Scientist: The surface this nanobody covers is a patch of helices and loops on a Streptomyces protein containing a bacterial transcriptional activator domain.

The target is: MAAVGAALAHYRGPFAQGGGYLWADTVREHLGMKATDAALRLARQAEQVEASPRERDAVLTLLEHLGAIHPDHERLAQHAIRLYQACGRNDAARHTYTRLARHLSDLGLEPEPATQALNTPRTRQTR

The starting binder is: QVQLQESGGGLVQAGGSLRLSCAASGNTFGLIIMGWYRQAPGKEREFVAAIRWSGSTQYADSVKGRFTISRDNAKNTVYLQMNSLKPEDTAVYYCASGAEGYWGQGTQVTVSS

Modelled complex:
């Protein structure tokens, strides 16, 4: 959790106002890559059976934040969907999928098959 | 902010080839999807091709088999190789990022009979 907090504190998304120094832009880009990589690792850990509800909630908060910054990032969305489902939050999982699919559709794209496989349109579990 | 700069457009005879480039500058982290779009005069902008960071691609039906999108992540550059060009491919071609609202200024491609 401390590493997650530190990564989030440094990562603010793509710069709207880039610095005047090339090395500063490079450092921020590397920090953003590290935050995303860390989030993906934490998500895989939080998907394990022994992960606590508090751990899952913390990781979901992080994934929600990163997903807002990178709405086209399918792997972040996949992990968020799986975690929502593991927590029984099936409406949130469907909304996460729908938001991603709409964003991709605006770009002329369909979600990848692995992402589509996570869309569960209420076949057995909503009632 | 990401700045996108297209290049490589021009005039070419039908059946010819062109290679478009799109260089990204600024903070390029998170350019997960890059794509090419085109707009002919009086028409809506339409999807041409997209490539994900992973390398997976999608194409509009009208260009499948003729156009190839590729990316060089080390150079933050996306390419569109256009072969077997037809007059209906005439348009301004725009590079775009899947991240919010990043578009280039466009490069003109004109295919003559």
């Amino acid at each position: 959790m401390a590493a997650v907090g530190a990564a989030l504190a440094h990562y603010r998304g793509p710069f709207a106002q880039g610095g005047g120094y090339l090395w500063a832009d490079t450092v921020r880009e590397h920090l953003g890559m590290k935050a995303t990589d860390a989030a993906l690792r934490l998500a895989r850990q939080a998907e394990q059976v022994e992960a606590s509800p508090r751990e899952r909630d913390a990781v979901l908060t992080l994934l929600e934040h990163l997903g807002a910054i990178h709405p086209d990032h399918e792997r972040l969305a996949q992990h968020a969907i799986r975690l929502y489902q593991a927590c029984g939050r099936n409406d949130a999982a469907r909304h996460t999928y729908t938001r991603l699919a709409r964003h991709l559709s605006d770009l002329g794209l369909e979600p990848e098959p692995a992402t589509q496989a996570l869309n569960t349109p209420r076949t057995r579990q909503t009632r | 902010q990401v700045q996108l700069q297209e290049s490589g457009g021009g005039l070419v005879q039908a059946g010819g080839s062109l290679r478009l480039s799109c260089a990204a500058s600024g903070n390029t982290f998170g350019l997960i999807i890059m794509g090419w779009y085109r707009q002919a005069p009086g028409k809506e902008r339409e999807f041409v091709a997209a490539i994900r960071w992973s390398g997976s691609t999608q194409y509009a039906d009208s260009v499948k088999g003729r156009f190839t999108i590729s990316r060089d992540n080390a150079k933050n550059t996306v390419y569109l190789q256009m072969n077997s060009l037809k007059p209906e491919d005439t348009a301004v071609y725009y590079c775009a990022s899947g991240a919010e609202g990043y578009w280039g200024q466009g490069t003109q491609v004109t295919v003559s009979s």

How do they meet?

Colleague: Numbering sequentially along each chain, CDR1 lies against target Glu29, Met33, His70, Asp72 and His73. CDR2 faces the target's acidic Glu74 and Glu112, the framework covers its Leu107 and Leu109, and CDR3 reaches its His103. All structures and binding effects here are computed, and none has been measured.

Scientist: With I32Y and S56F, is binding tightened or loosened?

Colleague: Seemingly neither, by prediction, so the starting design remains the incumbent, our best so far. Binder Tyr32 rests on target Asp72 and His73, as isoleucine does. Binder Phe56 trades a hydrogen bond to target Glu112 for packing against Glu112 and Pro113, perhaps an even exchange.

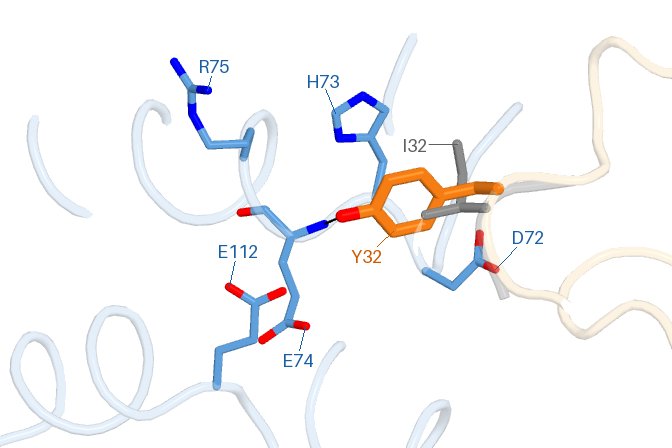
I32Y is shown with the old side chain gray, the new one orange, and target Asp72, His73, Glu74, Arg75 and Glu112 blue. Here and below, any dashes link polar atoms that lie close in one sampled model; the description keeps to bonds found in a majority of the models.

Scientist: What is the expected effect of I33K with G98Y?

Colleague: They are expected to diminish binding greatly. Binder Ile33 touches target Asp72 and Leu109 and makes a backbone hydrogen bond to Asp72, while binder Gly98 makes one to target His103. The variant has no reliable pose. A charge beside leucine, or a ring replacing glycine, may fit poorly.

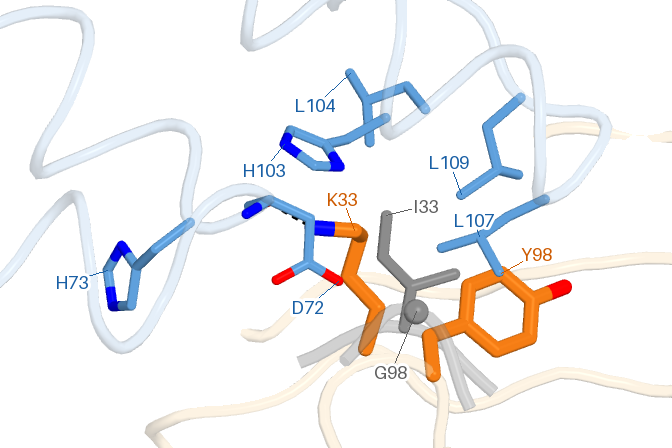
G98Y and I33K are shown with target Asp72, His103, Leu107 and Leu109.

Scientist: Is a variant with I32N and I33R worth synthesizing for tighter binding?

Colleague: No, predicted binding is far worse. Both binder isoleucines lie against target Asp72, and their replacements cannot be placed with confidence. Arginine might seem suited to that acid, but the lost nonpolar packing may matter more.

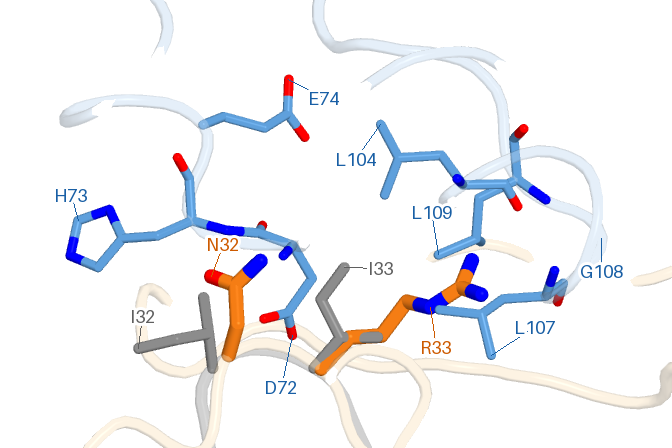
I33R and I32N are laid onto the incumbent's pose beside target Asp72, His73 and Leu109.

Scientist: Do G30S and G98N tighten or loosen binding?

Colleague: They loosen it, by the look of the prediction. Binder Gly30 only grazes target His70, Gly98 bonds to target His103, and the variant's placement is uncertain. Glycine allows close approaches and unusual backbone angles, which one of these sites may need.

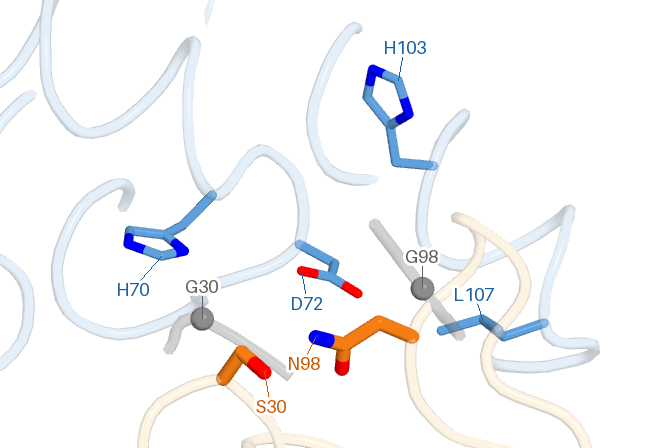
G98N and G30S are shown with target His70, Asp72, His103 and Leu107.

Scientist: What should I expect from F29H with I32Y?

Colleague: They are expected to enhance binding, and both enter the incumbent. Binder Phe29 touches target Tyr11, Glu29, Gly32, Met33 and His70, whereas His29 keeps only Met33. Hydrogen bonds from binder positions 28 and 29 to target Glu29 also go, while binder Tyr32 retains the packing on target Asp72 and His73. These contacts don't explain the gain, and neither mutation earns sole credit.

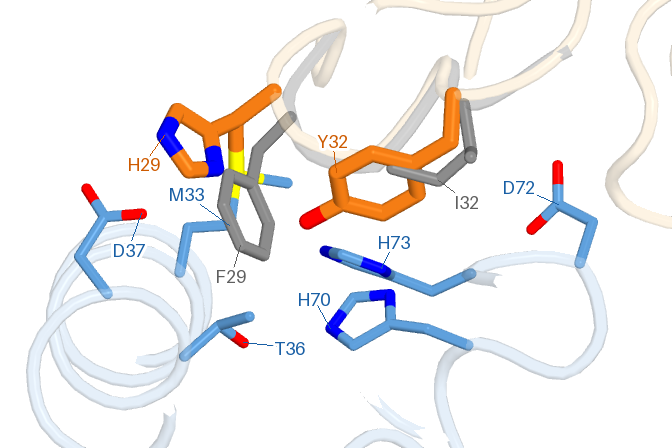
F29H and I32Y are shown near target Met33, His70, Asp72 and His73, with the old binder laid onto the new pose.

Scientist: Is adding N27K and Q58W worth a synthesis?

Colleague: No, modelled binding is much weaker. Binder Asn27 touches target Glu29, and binder Gln58 lies on target Leu109 while bonding to the Glu110 backbone. No dependable pose emerges, though tryptophan may be unable to reproduce glutamine's fit.

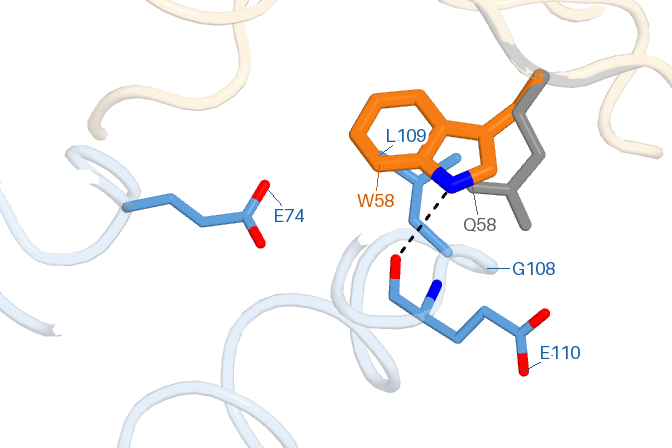
Q58W is shown with target Glu74, Gly108, Leu109 and Glu110.

Scientist: With Y32H and S56A, is binding tighter or looser?

Colleague: Far looser, in the prediction. The ring at binder position 32 moves from target Asp72 and His73 to His70 and His73. Binder Ala56 lacks the hydroxyl that bonds to target Glu112 and makes no lasting contact. Either change could be costly.

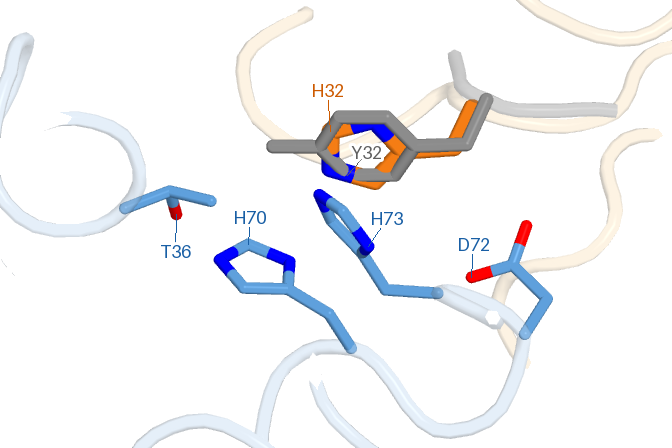
Y32H is shown with target Thr36, His70, Asp72 and His73.

Scientist: Briefly, what is the expected effect of N27H, R52Y and Q58N?

Colleague: A large predicted loss. Binder Arg52 forms salt bridges with target Glu74 and Glu112 and, like binder Gln58, bonds to the target's Glu110 backbone. The variant has no clear pose. Removing the charge and shortening the amide could undo that network, and binder Asn27's contact with target Glu29 is also at stake.

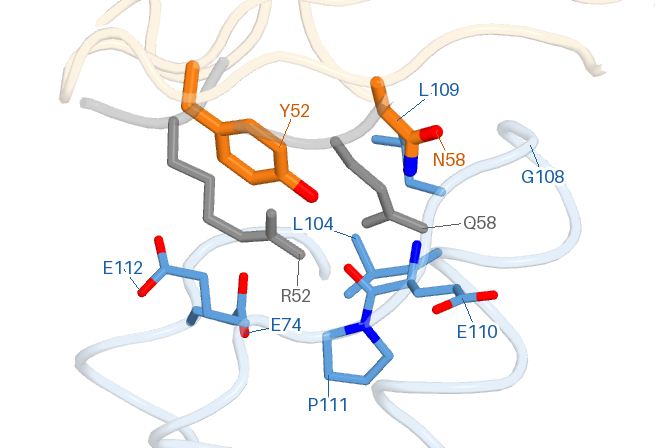
R52Y and Q58N are shown with target Glu74, Leu109, Glu110 and Glu112.

Scientist: Would G30S, Y32L and A99F be worth making?

Colleague: No, they are predicted to bind far worse, with no settled placement. Binder Gly30 and Ala99 only brush the target around Asp72. Phenylalanine may crowd that spot, or leucine may be a poor substitute for the binder's Tyr32 ring.

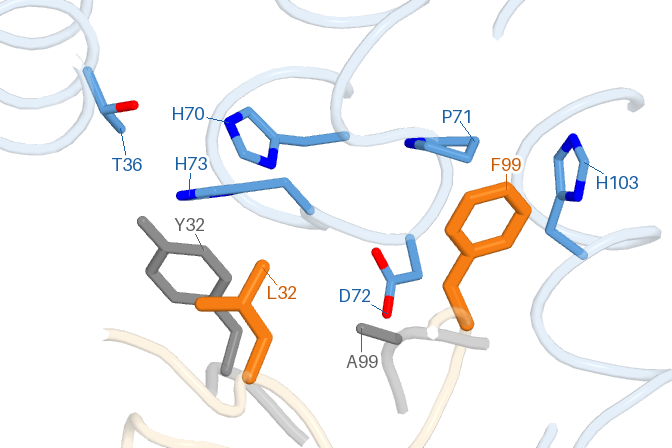
Y32L and A99F are shown with target Pro71, Asp72, His73 and His103.

Scientist: Do I33S, G98D and A99R tighten or loosen the hold?

Colleague: They loosen it greatly, as computed, and the new contacts are uncertain. Serine offers less surface than binder Ile33 for covering target Leu109. The other mutations put charges into CDR3 where small residues approach target His103 and Asp72, which may also hurt.

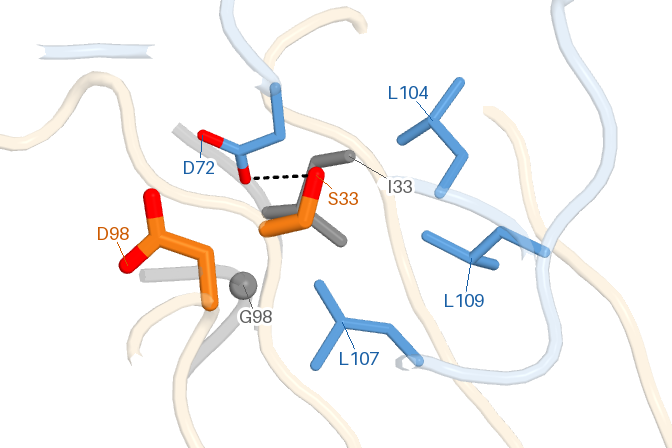
I33S and G98D are shown with target Asp72, Leu104, Leu107 and Leu109.

Scientist: What effect is expected from R52K with G98P?

Colleague: Binding is expected to fall sharply. Binder Lys52 keeps the salt bridge to target Glu74 but loses arginine's links to Glu110 and Glu112. Binder Pro98 touches target Leu107 and loses the backbone bond to His103, possibly because proline restricts the backbone and has no amide hydrogen.

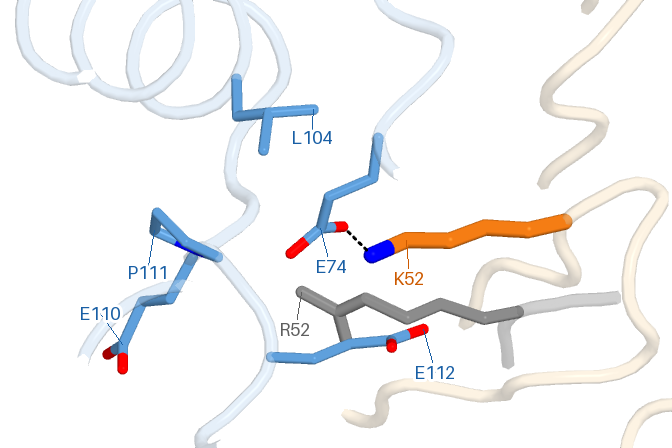
R52K is shown with target Glu74, Glu110 and Glu112.

Scientist: Is H29L with S56H worth synthesizing?

Colleague: No, predicted affinity is far lower. Binder His56 still bonds to target Glu112, but binder Leu29 loses target Met33 and the pose shifts. Binder Val2, Thr28 and Leu31 pick up target Phe15, Pro14 and His70, respectively. That apparently fails to repay binder Tyr32 leaving target His73 and binder Gln58 losing its bond to target Glu110.

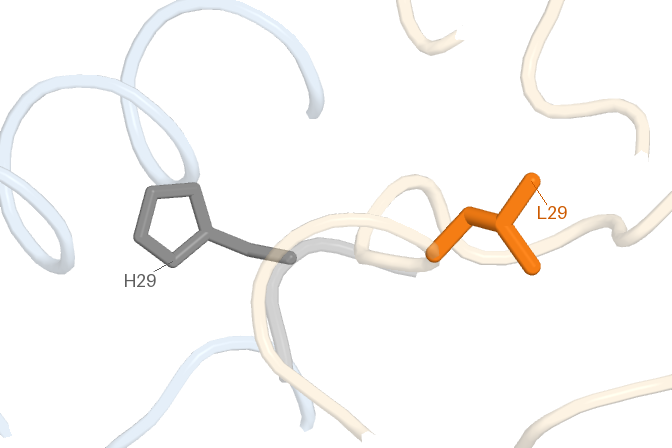
H29L is shown with the old binder laid onto the new pose and no target residue close enough to draw.

Scientist: With H29Y, Y32I and R52L, is binding tightened or loosened?

Colleague: Greatly loosened, by prediction. The incumbent's residues here engage target Met33, Asp72, His73, Glu74 and Glu112, and the variant finds no convincing pose. Leucine cannot hydrogen-bond to those glutamates through its side chain, but this round cannot separate the causes.

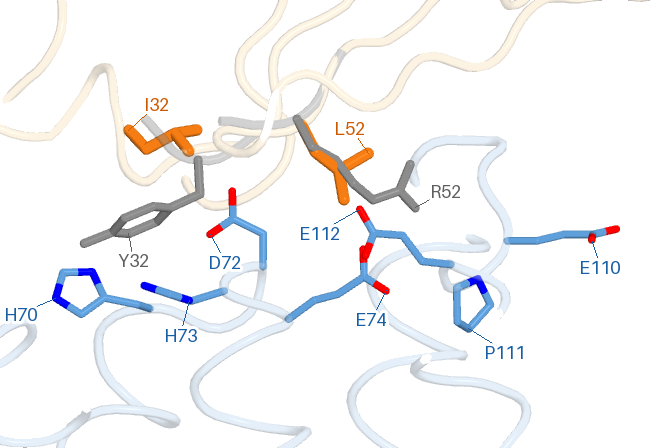
R52L and Y32I are laid onto the incumbent's pose beside target Asp72, His73, Glu74 and Glu112.

Scientist: What are Y32M and S54D expected to do?

Colleague: They are expected to weaken binding severely, leaving the pose unresolved. Methionine removes the ring lying on target Asp72 and His73. Binder Ser54 skims target Glu112, so aspartate there may be repelled.

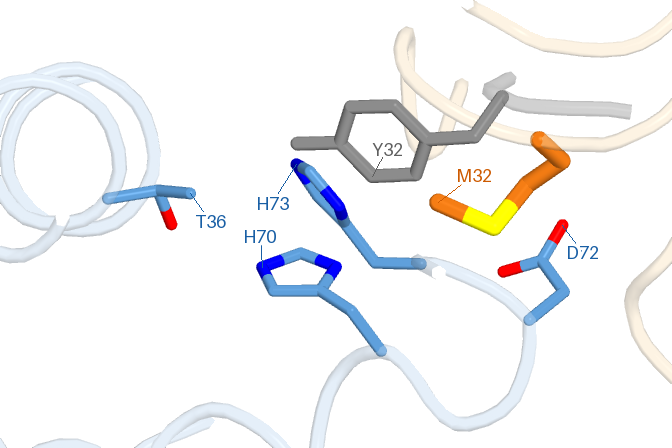
Y32M is laid onto the incumbent's pose beside target Thr36, His70, Asp72 and His73.

Scientist: Does G30T with Y32L merit synthesis?

Colleague: No, computed binding is far worse, with no trustworthy pose. Branched threonine may crowd the spot where binder Gly30 skirts target Met33, His70 and Asp72. Leucine again replaces the binder's Tyr32 ring, though never alone.

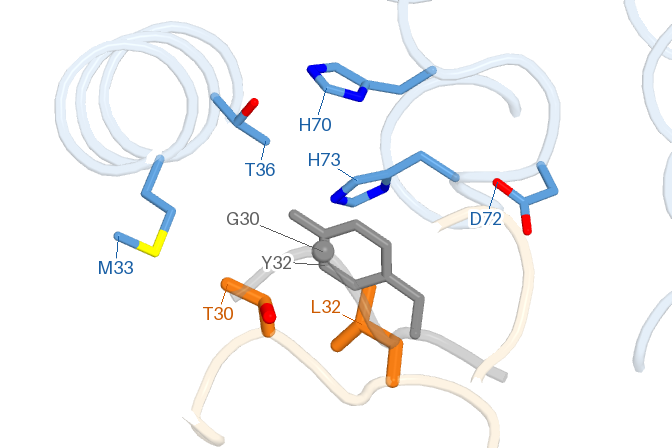
Y32L and G30T are shown with target Met33, His70, Asp72 and His73.

Scientist: Do Y32I, R52Y and S97T tighten or loosen binding?

Colleague: They loosen it a great deal in the model, and the binder cannot be placed reliably. Binder Ser97 hardly reaches target Leu107, so I suspect the loss of the binder's Tyr32 packing or Arg52 salt bridges more.

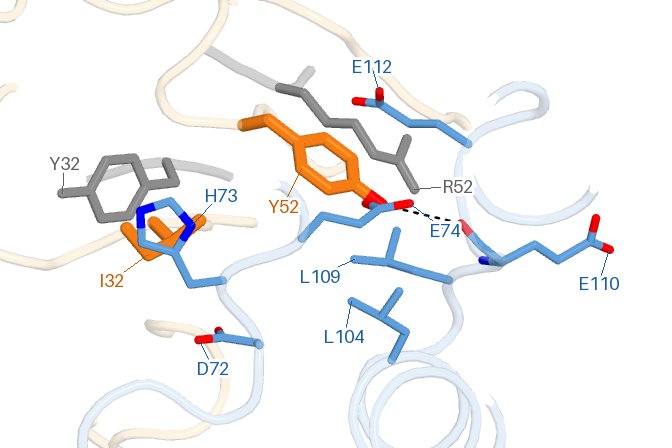
R52Y and Y32I are shown with target Asp72, His73, Glu74 and Glu112.

Scientist: What is the expected effect of H29L with G98V?

Colleague: A steep predicted drop. Binder Leu29 leaves target Met33 and merely grazes Asp37. Binder Val98 exchanges the bond to target His103 for contact with Leu109. Binder Tyr32 slips from target Asp72 and His73 to Arg75, and binder Ile33 stops packing against Asp72, suggesting a disturbed interface centre.

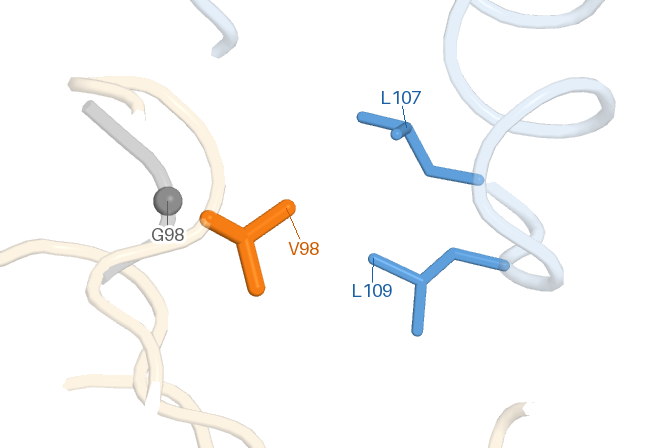
G98V is shown near target Leu107 and Leu109, with the old binder laid onto the new pose.

Scientist: Is R52S with S56F worth synthesizing?

Colleague: Yes, likely worth it: predicted binding improves, and this becomes the incumbent. Binder Ser52 gives up the salt bridges but hydrogen-bonds to target Glu112, while binder Phe56 swaps its predecessor's hydrogen bond for packing on target Glu112 and Pro113. Binder Tyr32 gains a bond to target Glu112 and binder Trp53 meets target Arg75, although binder Ile33 loses its packing on target Asp72. S56F brings no gain in the first round's pairing, so perhaps the small serine makes room for its neighbours.

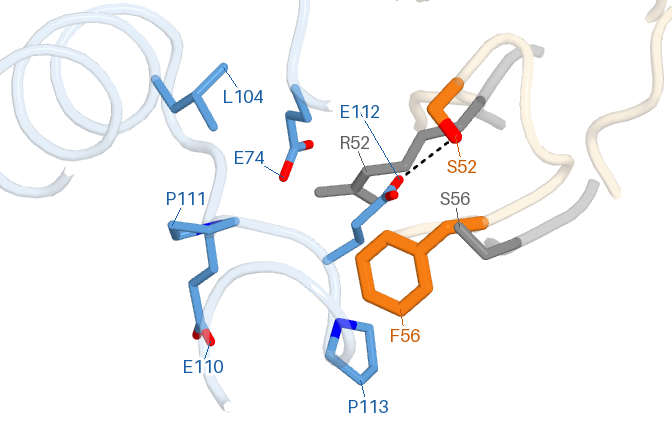
R52S and S56F are shown with target Glu74, Glu110, Glu112 and Pro113.

Scientist: With T28F, G30S and E100G, is binding tightened or loosened?

Colleague: Tightened, by the look of the prediction, and all three are kept. Binder position 28 still has no stable contact, Ser30 brushes target His70 and Asp72 as glycine does, and binder Gly100 now just reaches target His103. Binder Ala99 gains target Pro71, and binder Tyr32 takes over from Trp53 against target Arg75. Removing a negative charge near an acidic surface may help, but the direct contacts explain little.

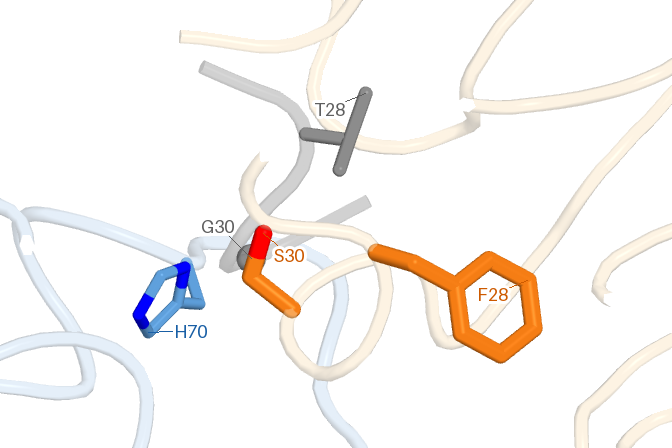
G30S and T28F are shown with target His70.

Scientist: Which design is best overall?

Colleague: The one carrying T28F, F29H, G30S, I32Y, R52S, S56F and E100G. It is predicted to bind far better than the start, with a confidently modelled interface.

Its sequence is: QVQLQESGGGLVQAGGSLRLSCAASGNFHSLYIMGWYRQAPGKEREFVAAISWSGFTQYADSVKGRFTISRDNAKNTVYLQMNSLKPEDTAVYYCASGAGGYWGQGTQVTVSS

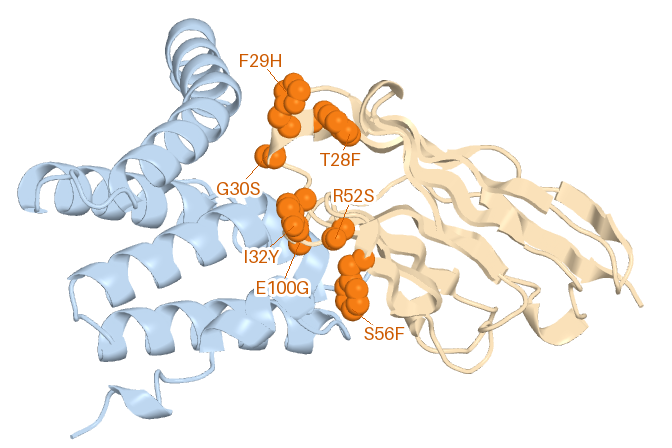
The final complex shows the target in pale blue, the binder in pale orange, and side chains that differ from the start as orange spheres.

Scientist: What does this target want from a binder?

Colleague: The predictions favor tyrosine at binder position 32, lying along target Asp72 through Arg75 and bonding to Glu112, with binder His29 against target Met33. Around target Glu112 they favor small hydrogen-bonding side chains, binder Ser52 and Ser54, together with an aromatic Phe56 that reaches target Pro113. Salt bridges there appear dispensable.

They also favor keeping the binder's nonpolar Ile33 and Phe47 on target Leu109, and its Tyr37 and Gln58 bonded to the target backbone at Leu107 and Glu110. The binder's own backbone holds target Asp72 through Ile33 and Ala99, and target His103 through Gly98.

They disfavor variants with polar or charged residues at binder position 33, replacements for Gly98, Tyr32 or Gln58, leucine at 29, an acid at 54, or lysine, leucine or tyrosine at 52. Every round combines mutations, so these preferences for single positions remain inferences.